# Side-Chain Choices in a Minibinder Against a TFIIB-Type Zinc Ribbon Protein

## The chemical problem

The site presents two kinds of chemistry at once. Greasy and aromatic side chains on the target's strands offer a surface that a binder can cover with hydrophobic groups, but acidic and basic residues are interspersed among them. A binder must therefore bury nonpolar surface without leaving charges poorly matched. The target was a TFIIB-type zinc ribbon-containing protein, possibly one domain of a longer chain, and the binder was a four-helix minibinder.

Structures and binding changes alike were computed with a prediction model; nothing was tested in the laboratory.

Target sequence: MGEAYLEVVLLRCPKCKNYIVEPSWLADLEQDIQCARCGKFFNSTRHQVSRRLLKFIVERERIEKVEFA

Starting binder sequence: QSRVDILFSRMEQMIEKLKNEGSEESKKKYDLATQVYDSLKKNRDQYSEEDLIIILLALIRIFSHYGGSSYIFRFLLQ

Predicted structure:
């Protein structure tokens, strides 16, 4: 049984307030992200709301469960 | 229709898209995405609505084919 982790950042579109989730390594590269709902481009480092760590429970190369760590 | 139901539906649509793309990477993503989707749907009552929204948004982002950012699945695939 193994574990895999992915840190994700929750972003909020400054125009329409839609939530967007990005892996932290992408969000922290100071890139422009396009809101899928309204099309607004915004800087990924300025509109981060929270940071969560996803944990994947892995058995024999299969994902058994996903949860927050 | 709840926000969570909308996101489950979006994940279903993304999974179907992966199924139809035919690449080796898409087939592996399809298999992994289906496993996670089934687990989440089966155990839905074990999560808060907020946690489900964040998890579903993350999975849709991770499994979509924009920009080639499939890092978590490198270790799952190899």
């Amino acid at each position: 049984m193994g574990e895999a982790y992915l840190e994700v950042v929750l972003l909020r579109c400054p125009k329409c307030k839609n939530y967007i989730v990005e892996p932290s390594w992408l969000a922290d590269l100071e890139q422009d992200i396009q809101c899928a709902r309204c099309g607004k481009f915004f800087n990924s480092t300025r509109h981060q709301v929270s940071r969560r760590l996803l944990k994947f429970i892995v058995e024999r190369e299969r994902i058994e469960k996903v949860e927050f760590a | 229709q709840s926000r969570v139901d909308i996101l489950f539906s979006r994940m279903e649509q993304m999974i179907e898209k992966l199924k139809n793309e035919g690449s080796e990477e898409s087939k592996k993503k399809y298999d992994l995405a289906t496993q996670v989707y089934d687990s989440l749907k089966k155990n839905r009552d074990q999560y808060s609505e907020e946690d489900l929204i964040i998890i579903l948004l993350a999975l849709i982002r991770i499994f979509s084919h924009y920009g080639g950012s499939s890092y978590i699945f490198r270790f799952l695939l190899q």

In the starting model, binder helices 2, 3 and 4 supplied nearly all the contacts. Each variant below was compared with the incumbent, the best design up to that point.

## Phe75 to Ala

Bottom line on Phe75 to Ala: predicted binding was essentially unaffected, and the incumbent was kept. Phe75, on binder helix 4, had packed against target Ala4, and the smaller Ala75 made no steady contact with the target. Binder Ile55 gained a contact with target Leu54. The lost aromatic contact was probably worth little in this setting.

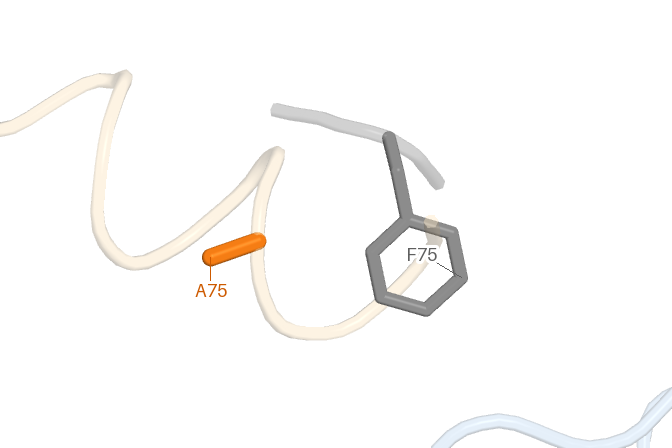
Phe75 to Ala, with the old side chain gray and the new one orange, the old binder laid onto the new pose, and none of the target's residues, which would be blue, close enough to be drawn. Each close-up shows one of several predicted models, with close polar atoms joined by dashes; the discussion ignores those that don't recur across predictions.

## Leu40 to Ala

A quick pass on Leu40 to Ala: the mutation seemed binding-neutral by prediction, so the incumbent stayed. Leu40, on binder helix 2, had no steady target contact, and neither did Ala40. Binder Val36 picked up target Phe56. With no direct contact to lose, trimming this side chain appeared to be tolerated.

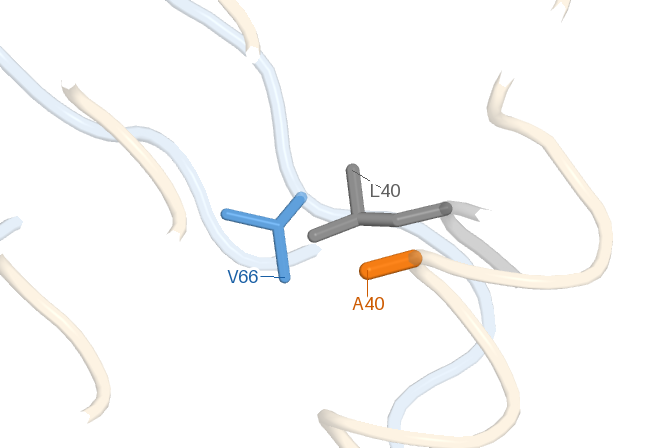
Leu40 to Ala, shown with target Val66.

## Asp51 to Thr

The incumbent was changed by Asp51 to Thr. What followed for predicted binding was a plain impairment, and the variant was dropped. Asp51, on binder helix 3, had formed a salt bridge with target Arg52 and packed on target Phe68. Thr51 kept only the Phe68 contact. Loss of the negative charge near a basic target residue is a likely reason.

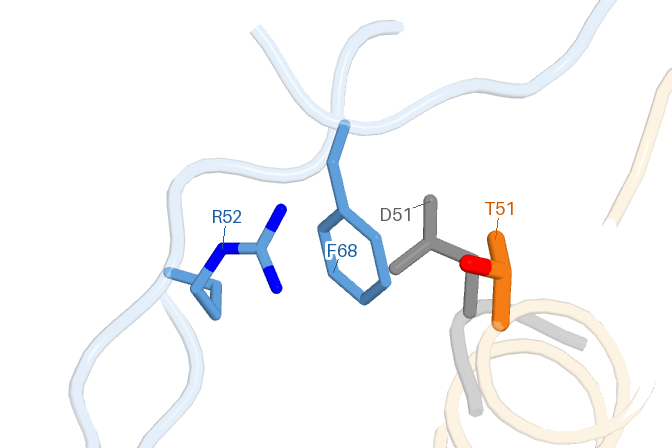
Asp51 to Thr, shown with target Arg52 and Phe68.

## Asp51 to Glu

Bottom line on Asp51 to Glu: binding was predicted to improve, and the variant became the incumbent. Glu51 still packed on target Phe68, but the modelled salt bridge with target Arg52 was absent. Elsewhere, binder Leu76 gained target Ala4. The contacts do not fully explain the gain, though Glu did preserve the negative charge that Thr had removed.

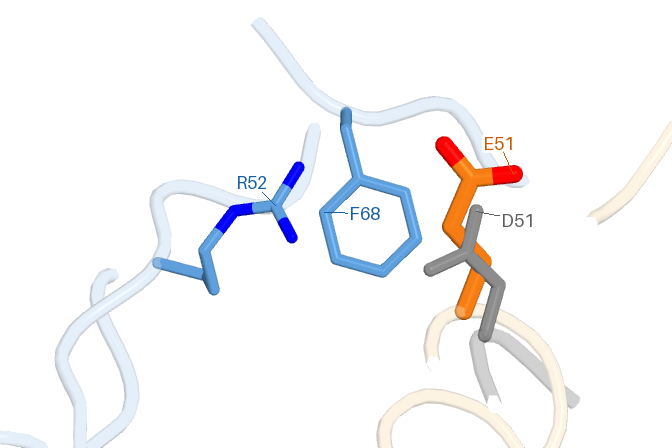
Asp51 to Glu, shown with target Arg52 and Phe68.

## Tyr66 to Phe

A quick pass on Tyr66 to Phe: the mutation seemed neutral for predicted binding, and Tyr66 was retained. In a binder loop, Tyr66 had hydrogen-bonded through its side chain to the backbone of target Gln34 and packed on target Ala36. Phe66, which lacks the hydroxyl, held neither contact steadily. These interactions apparently contributed little.

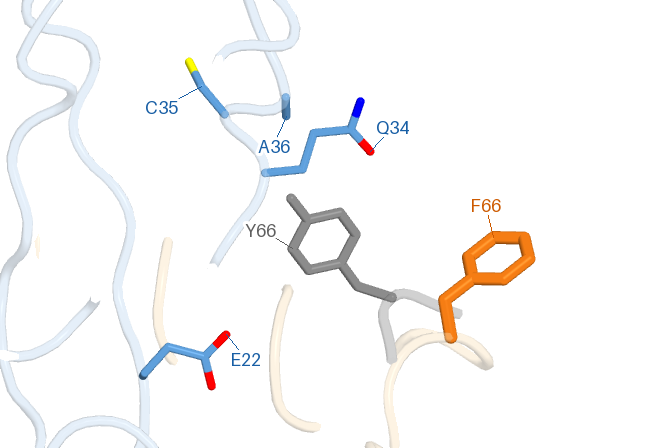
Tyr66 to Phe, shown with target Glu22, Gln34, Cys35 and Ala36.

## Arg3 to Thr

The incumbent was changed by Arg3 to Thr. What followed for predicted binding was no net effect, and Arg3 stayed in place. On binder helix 1, Arg3 had only grazed target Asn18 and Tyr19; the shorter, uncharged Thr3 made no steady contact. So slight an interaction was probably dispensable.

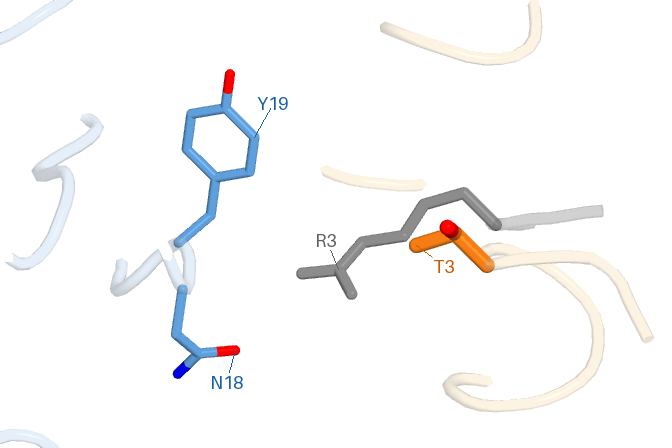
Arg3 to Thr, shown with target Asn18 and Tyr19.

## Arg61 to Gln

Bottom line on Arg61 to Gln: much poorer binding was predicted, and the incumbent was kept. Arg61, on binder helix 3, had packed on target Glu22 and formed a salt bridge with it. Gln61 replaced these with a hydrogen bond to Glu22. Binder Leu57 also lost target Tyr19, and binder Ile62 lost target Phe56, while binder Leu59 gained Phe56. A neutral side chain probably could not make up for the missing positive charge.

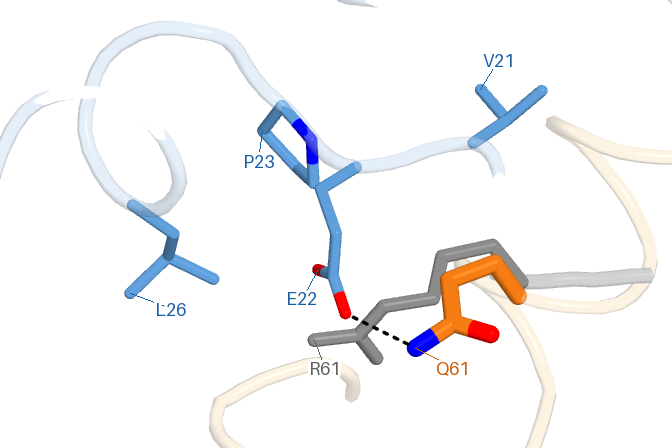
Arg61 to Gln, shown with target Val21, Glu22, Pro23 and Leu26.

## Phe75 to Ala, with Glu51 in place

A quick pass on Phe75 to Ala in this background: the mutation seemed to help predicted binding, and the variant became the incumbent, carrying both Glu51 and Ala75. Here Phe75 had touched only the edge of target Tyr5, and Ala75 made no steady contact. The same mutation had been neutral alongside Asp51. The contacts do not show why it helped now, only that little was given up.

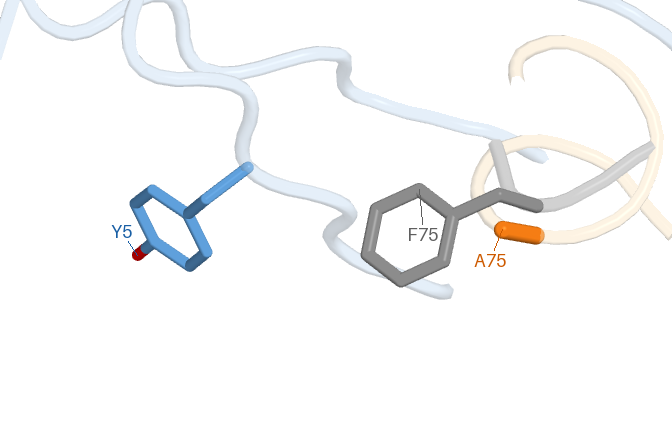
Phe75 to Ala in the Glu51 background, shown with target Tyr5.

## Ile54 to Leu

The incumbent was changed by Ile54 to Leu. What followed for predicted binding was a plain impairment, so Ile54 was kept. On binder helix 3, Ile54 had packed on target Leu10 and Phe68; Leu54 retained only Phe68. The modelled pose shifted, and binder Glu51 lost its own contact with Phe68. Although both residues are hydrophobic, their different shapes may not have been interchangeable here.

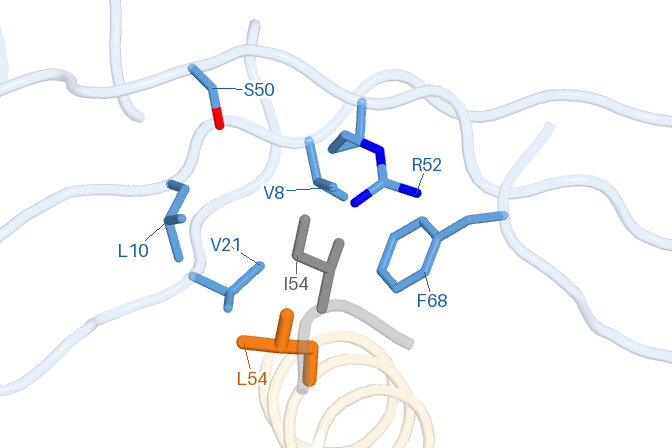
Ile54 to Leu, shown with target Val8, Leu10, Val21, Ser50, Arg52 and Phe68.

## Ile54 to Tyr

Bottom line on Ile54 to Tyr: poorer binding was predicted, and the incumbent survived. Tyr54 kept target Leu10 and Phe68 and added Val8, Val21 and Arg52. Yet the pose moved again, and contacts were lost elsewhere, including binder Leu57 with target Tyr19 and binder Ile62 with target Phe56. The larger side chain may have gained local contact at the expense of the wider fit.

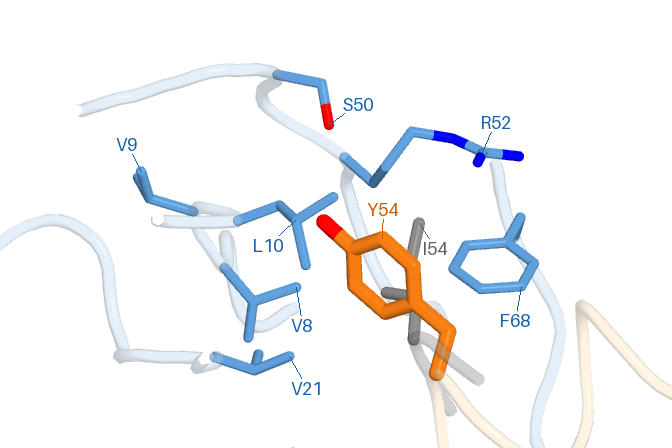
Ile54 to Tyr, shown with target Val8, Val9, Leu10, Val21, Ser50, Arg52 and Phe68.

## Arg61 to Asn

A quick pass on Arg61 to Asn: the mutation seemed to hurt predicted binding badly, and Arg61 was retained. Asn61 formed side-chain hydrogen bonds to target Glu22 and to the backbone of target Val21, but the salt bridge with Glu22 was gone. Several contacts farther away also disappeared. As with Gln, polarity without positive charge was probably insufficient.

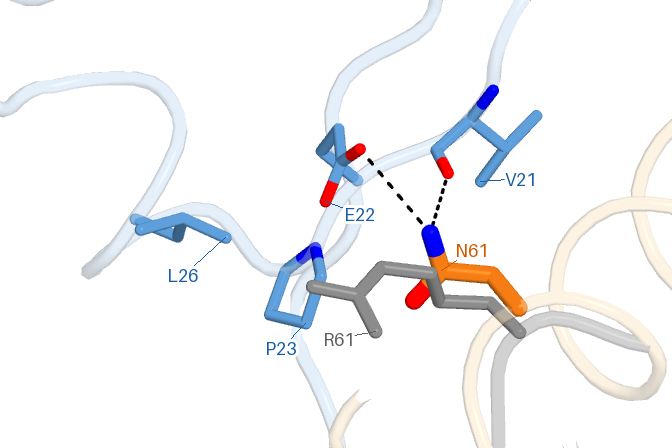
Arg61 to Asn, shown with target Val21, Glu22, Pro23 and Leu26.

## His65 to Phe with Ile72 to Phe

The incumbent was changed by His65 to Phe and Ile72 to Phe together. What followed for predicted binding was a plain impairment, and neither mutation was carried forward. Loop residue His65 had lacked a steady target contact, whereas Phe65 packed on target Trp25 and Leu26. On binder helix 4, residue 72 exchanged target Pro23 and Trp25 for Leu6 and Phe56. The added aromatic bulk may have disturbed the packing, but the pair does not show which mutation was responsible.

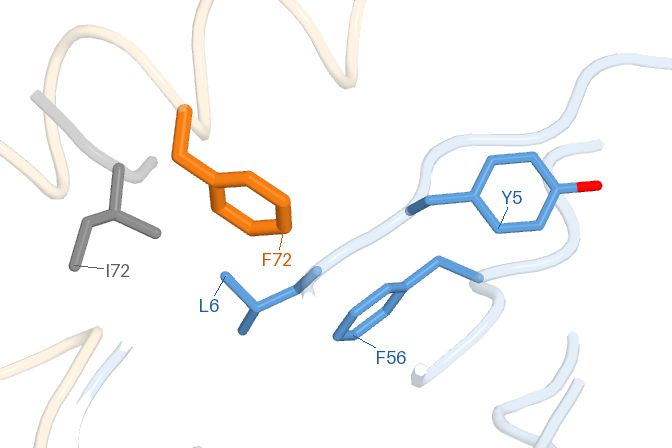
Ile72 to Phe from the double variant, with the old binder laid onto the new pose and target Tyr5, Leu6 and Phe56 drawn.

## Glu51 to Met with Leu57 to Tyr

Bottom line on Glu51 to Met plus Leu57 to Tyr: much poorer binding was predicted, and the incumbent was kept. Both positions lie on binder helix 3. Glu51 had packed on target Phe68, and Leu57 on target Tyr19 and Val21. The model did not place the altered side chains reliably enough to describe their new contacts. Lost charge and added bulk are both possible causes, and this variant could not separate them.

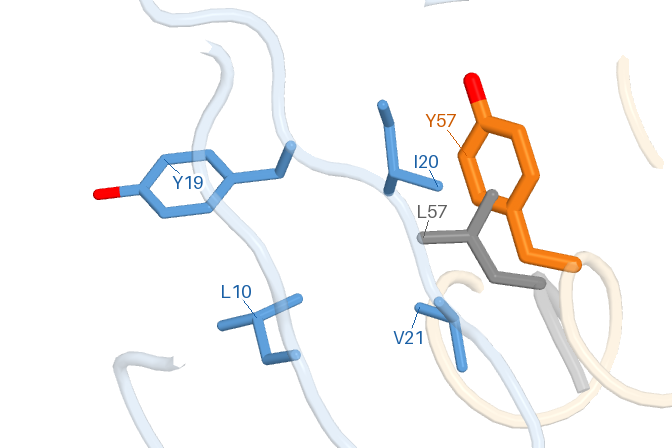
Leu57 to Tyr from the double variant, shown with target Leu10, Tyr19, Ile20 and Val21.

## Glu51 to Met

A quick pass on Glu51 to Met: the mutation alone seemed to hurt predicted binding severely, and Glu51 was retained. Met51 still packed on target Phe68, so that contact was not enough to sustain the prediction. Removal of the negative charge is the likelier problem, in line with the Thr result. Binder Leu77 also lost target Ile63. The effect of Tyr57 remained unresolved.

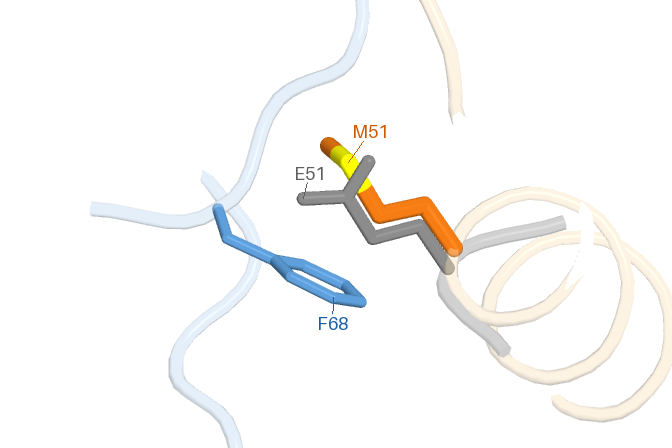
Glu51 to Met, shown with target Phe68.

## Tyr71 to Lys

The incumbent was changed by Tyr71 to Lys. What followed for predicted binding was a severe impairment, and the variant was rejected. Tyr71, on binder helix 4, had packed on target Trp25; Lys71 made no steady target contact. Binder Leu32, Ile62 and Leu76 each lost a contact too. Replacing an aromatic group with a charged, flexible chain probably sacrificed a favorable match to Trp25.

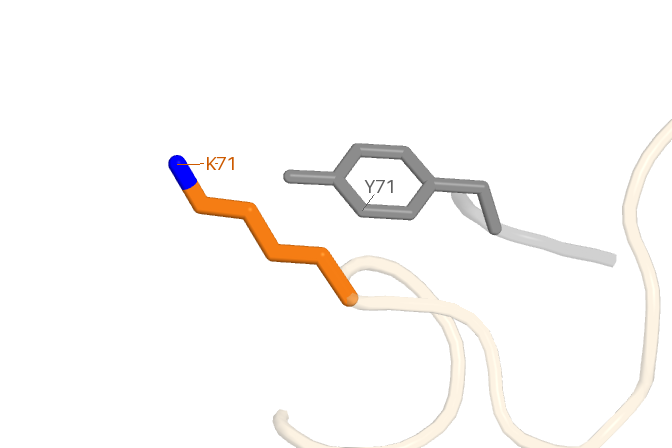
Tyr71 to Lys, with the old binder laid onto the new pose and no target residue close enough to be drawn.

## Ile72 to Ala

Bottom line on Ile72 to Ala: much poorer binding was predicted, and Ile72 was kept. Ile72 had packed on target Pro23 and Trp25, while Ala72 only brushed Pro23. Contacts from binder Ile62, Leu76 and Leu77 were also lost. Alanine was probably too small to fill the space beside these target residues.

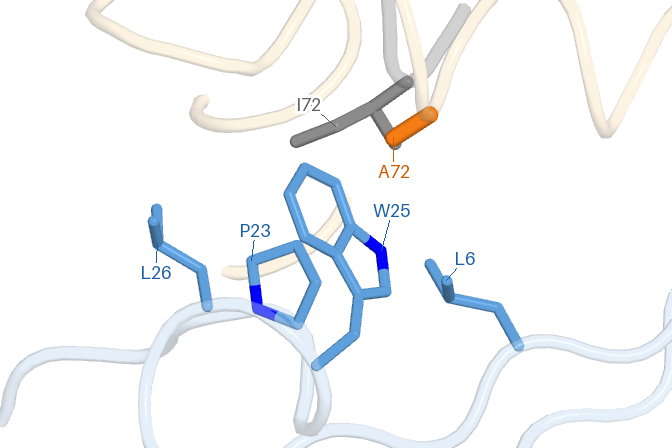
Ile72 to Ala, shown with target Leu6, Pro23, Trp25 and Leu26.

## Gln13 to Asn with Gln35 to Asn

A quick pass on Gln13 to Asn plus Gln35 to Asn: the pair seemed to help predicted binding, and both mutations entered the incumbent. On binder helix 1, residue 13 had no steady target contact before or after. On helix 2, Asn35 kept its packing on target Arg62 and its side-chain hydrogen bond to the backbone of target Ile63, but lost packing on Ile63 itself. The contacts do not explain the gain, and the two contributions cannot be separated.

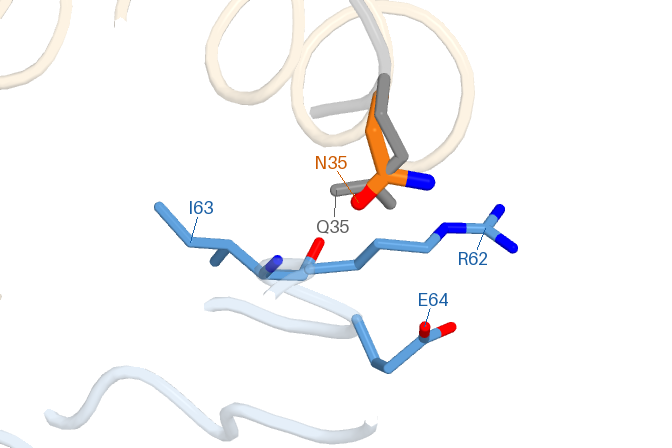
Gln35 to Asn from the double variant, shown with target Arg62, Ile63 and Glu64.

## Tyr30 to Ala

The incumbent was changed by Tyr30 to Ala. What followed for predicted binding was a plain impairment, so Tyr30 remained. Neither side chain at this helix 2 position steadily touched the target, but binder Leu32 lost target Ile63. The larger Tyr30 may have supported the interface indirectly.

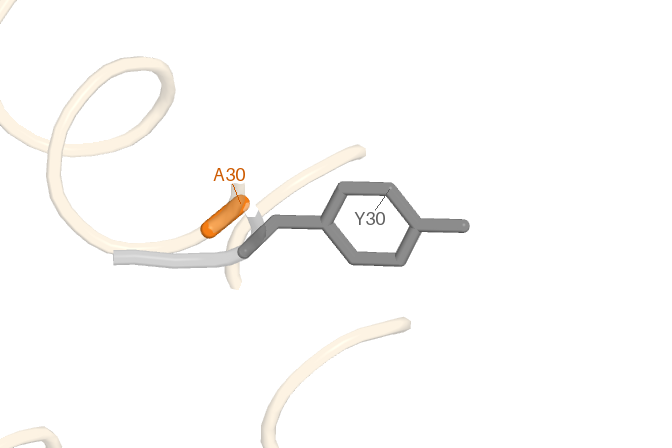
Tyr30 to Ala, with no target residue close enough to be drawn.

## Arg61 to Tyr

Bottom line on Arg61 to Tyr: far poorer binding was predicted, and Arg61 was kept. Tyr61 packed on target Glu22 and Pro23, but the salt bridge with Glu22 was lost. Binder Ile62 also lost target Phe56, and binder Ile72 lost target Pro23. Contact without positive charge again appeared inadequate.

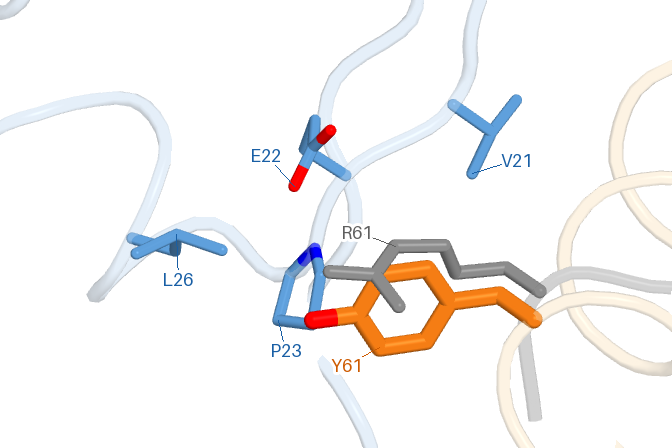
Arg61 to Tyr, shown with target Val21, Glu22, Pro23 and Leu26.

## The final design

The overall best design was the incumbent containing Gln13 to Asn, Gln35 to Asn, Asp51 to Glu and Phe75 to Ala. Its binding was predicted to be far better than that of the starting design.

Final binder sequence: QSRVDILFSRMENMIEKLKNEGSEESKKKYDLATNVYDSLKKNRDQYSEEELIIILLALIRIFSHYGGSSYIFRALLQ

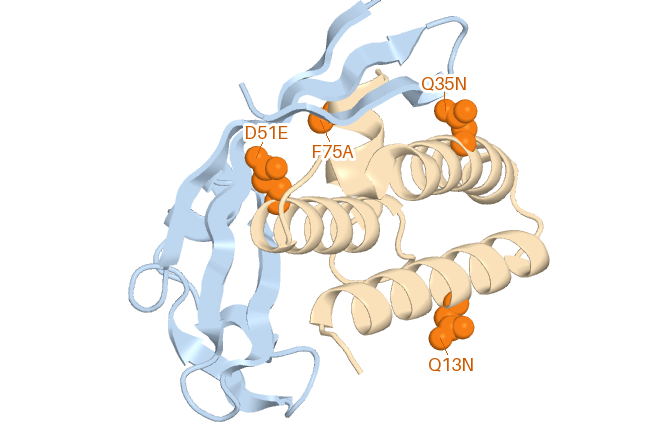
The whole final complex, with the target pale blue, the binder pale orange, and the side chains that differ from the start shown as orange spheres.

## What this target wants from a binder

The predictions most clearly favored a positive charge at binder position 61, facing target Glu22. Gln, Asn and Tyr all retained some contact there, yet all were much worse than Arg. At position 51, near target Arg52 and Phe68, they favored an acidic residue, with Glu ahead of Asp. Thr and Met both kept the Phe68 contact but performed worse.

Hydrophobic shape also mattered. Position 54 favored Ile over Leu or Tyr beside target Leu10 and Phe68. Position 72 needed more bulk than Ala near target Pro23 and Trp25; Phe was tried there only together with Phe65, so its own effect is uncertain. Position 71 favored aromatic Tyr over Lys against target Trp25.

Other positions allowed more freedom. Ala was acceptable at 75 and helpful once Glu51 was present. Changes at 3, 40 and 66 were neutral, though each was tried alone. Asn at 35 was compatible with a better design, but its benefit cannot be separated from that of Asn13. Tyr30 was worth keeping despite having no steady target contact.

For a new binder, the predictions favor keeping the charges opposite Glu22 and Arg52, and covering the nonpolar surface with side chains of fitting shape. They advise against neutral substitutes at 61 and 51, a lysine against Trp25, and the assumption that more local contacts mean better binding.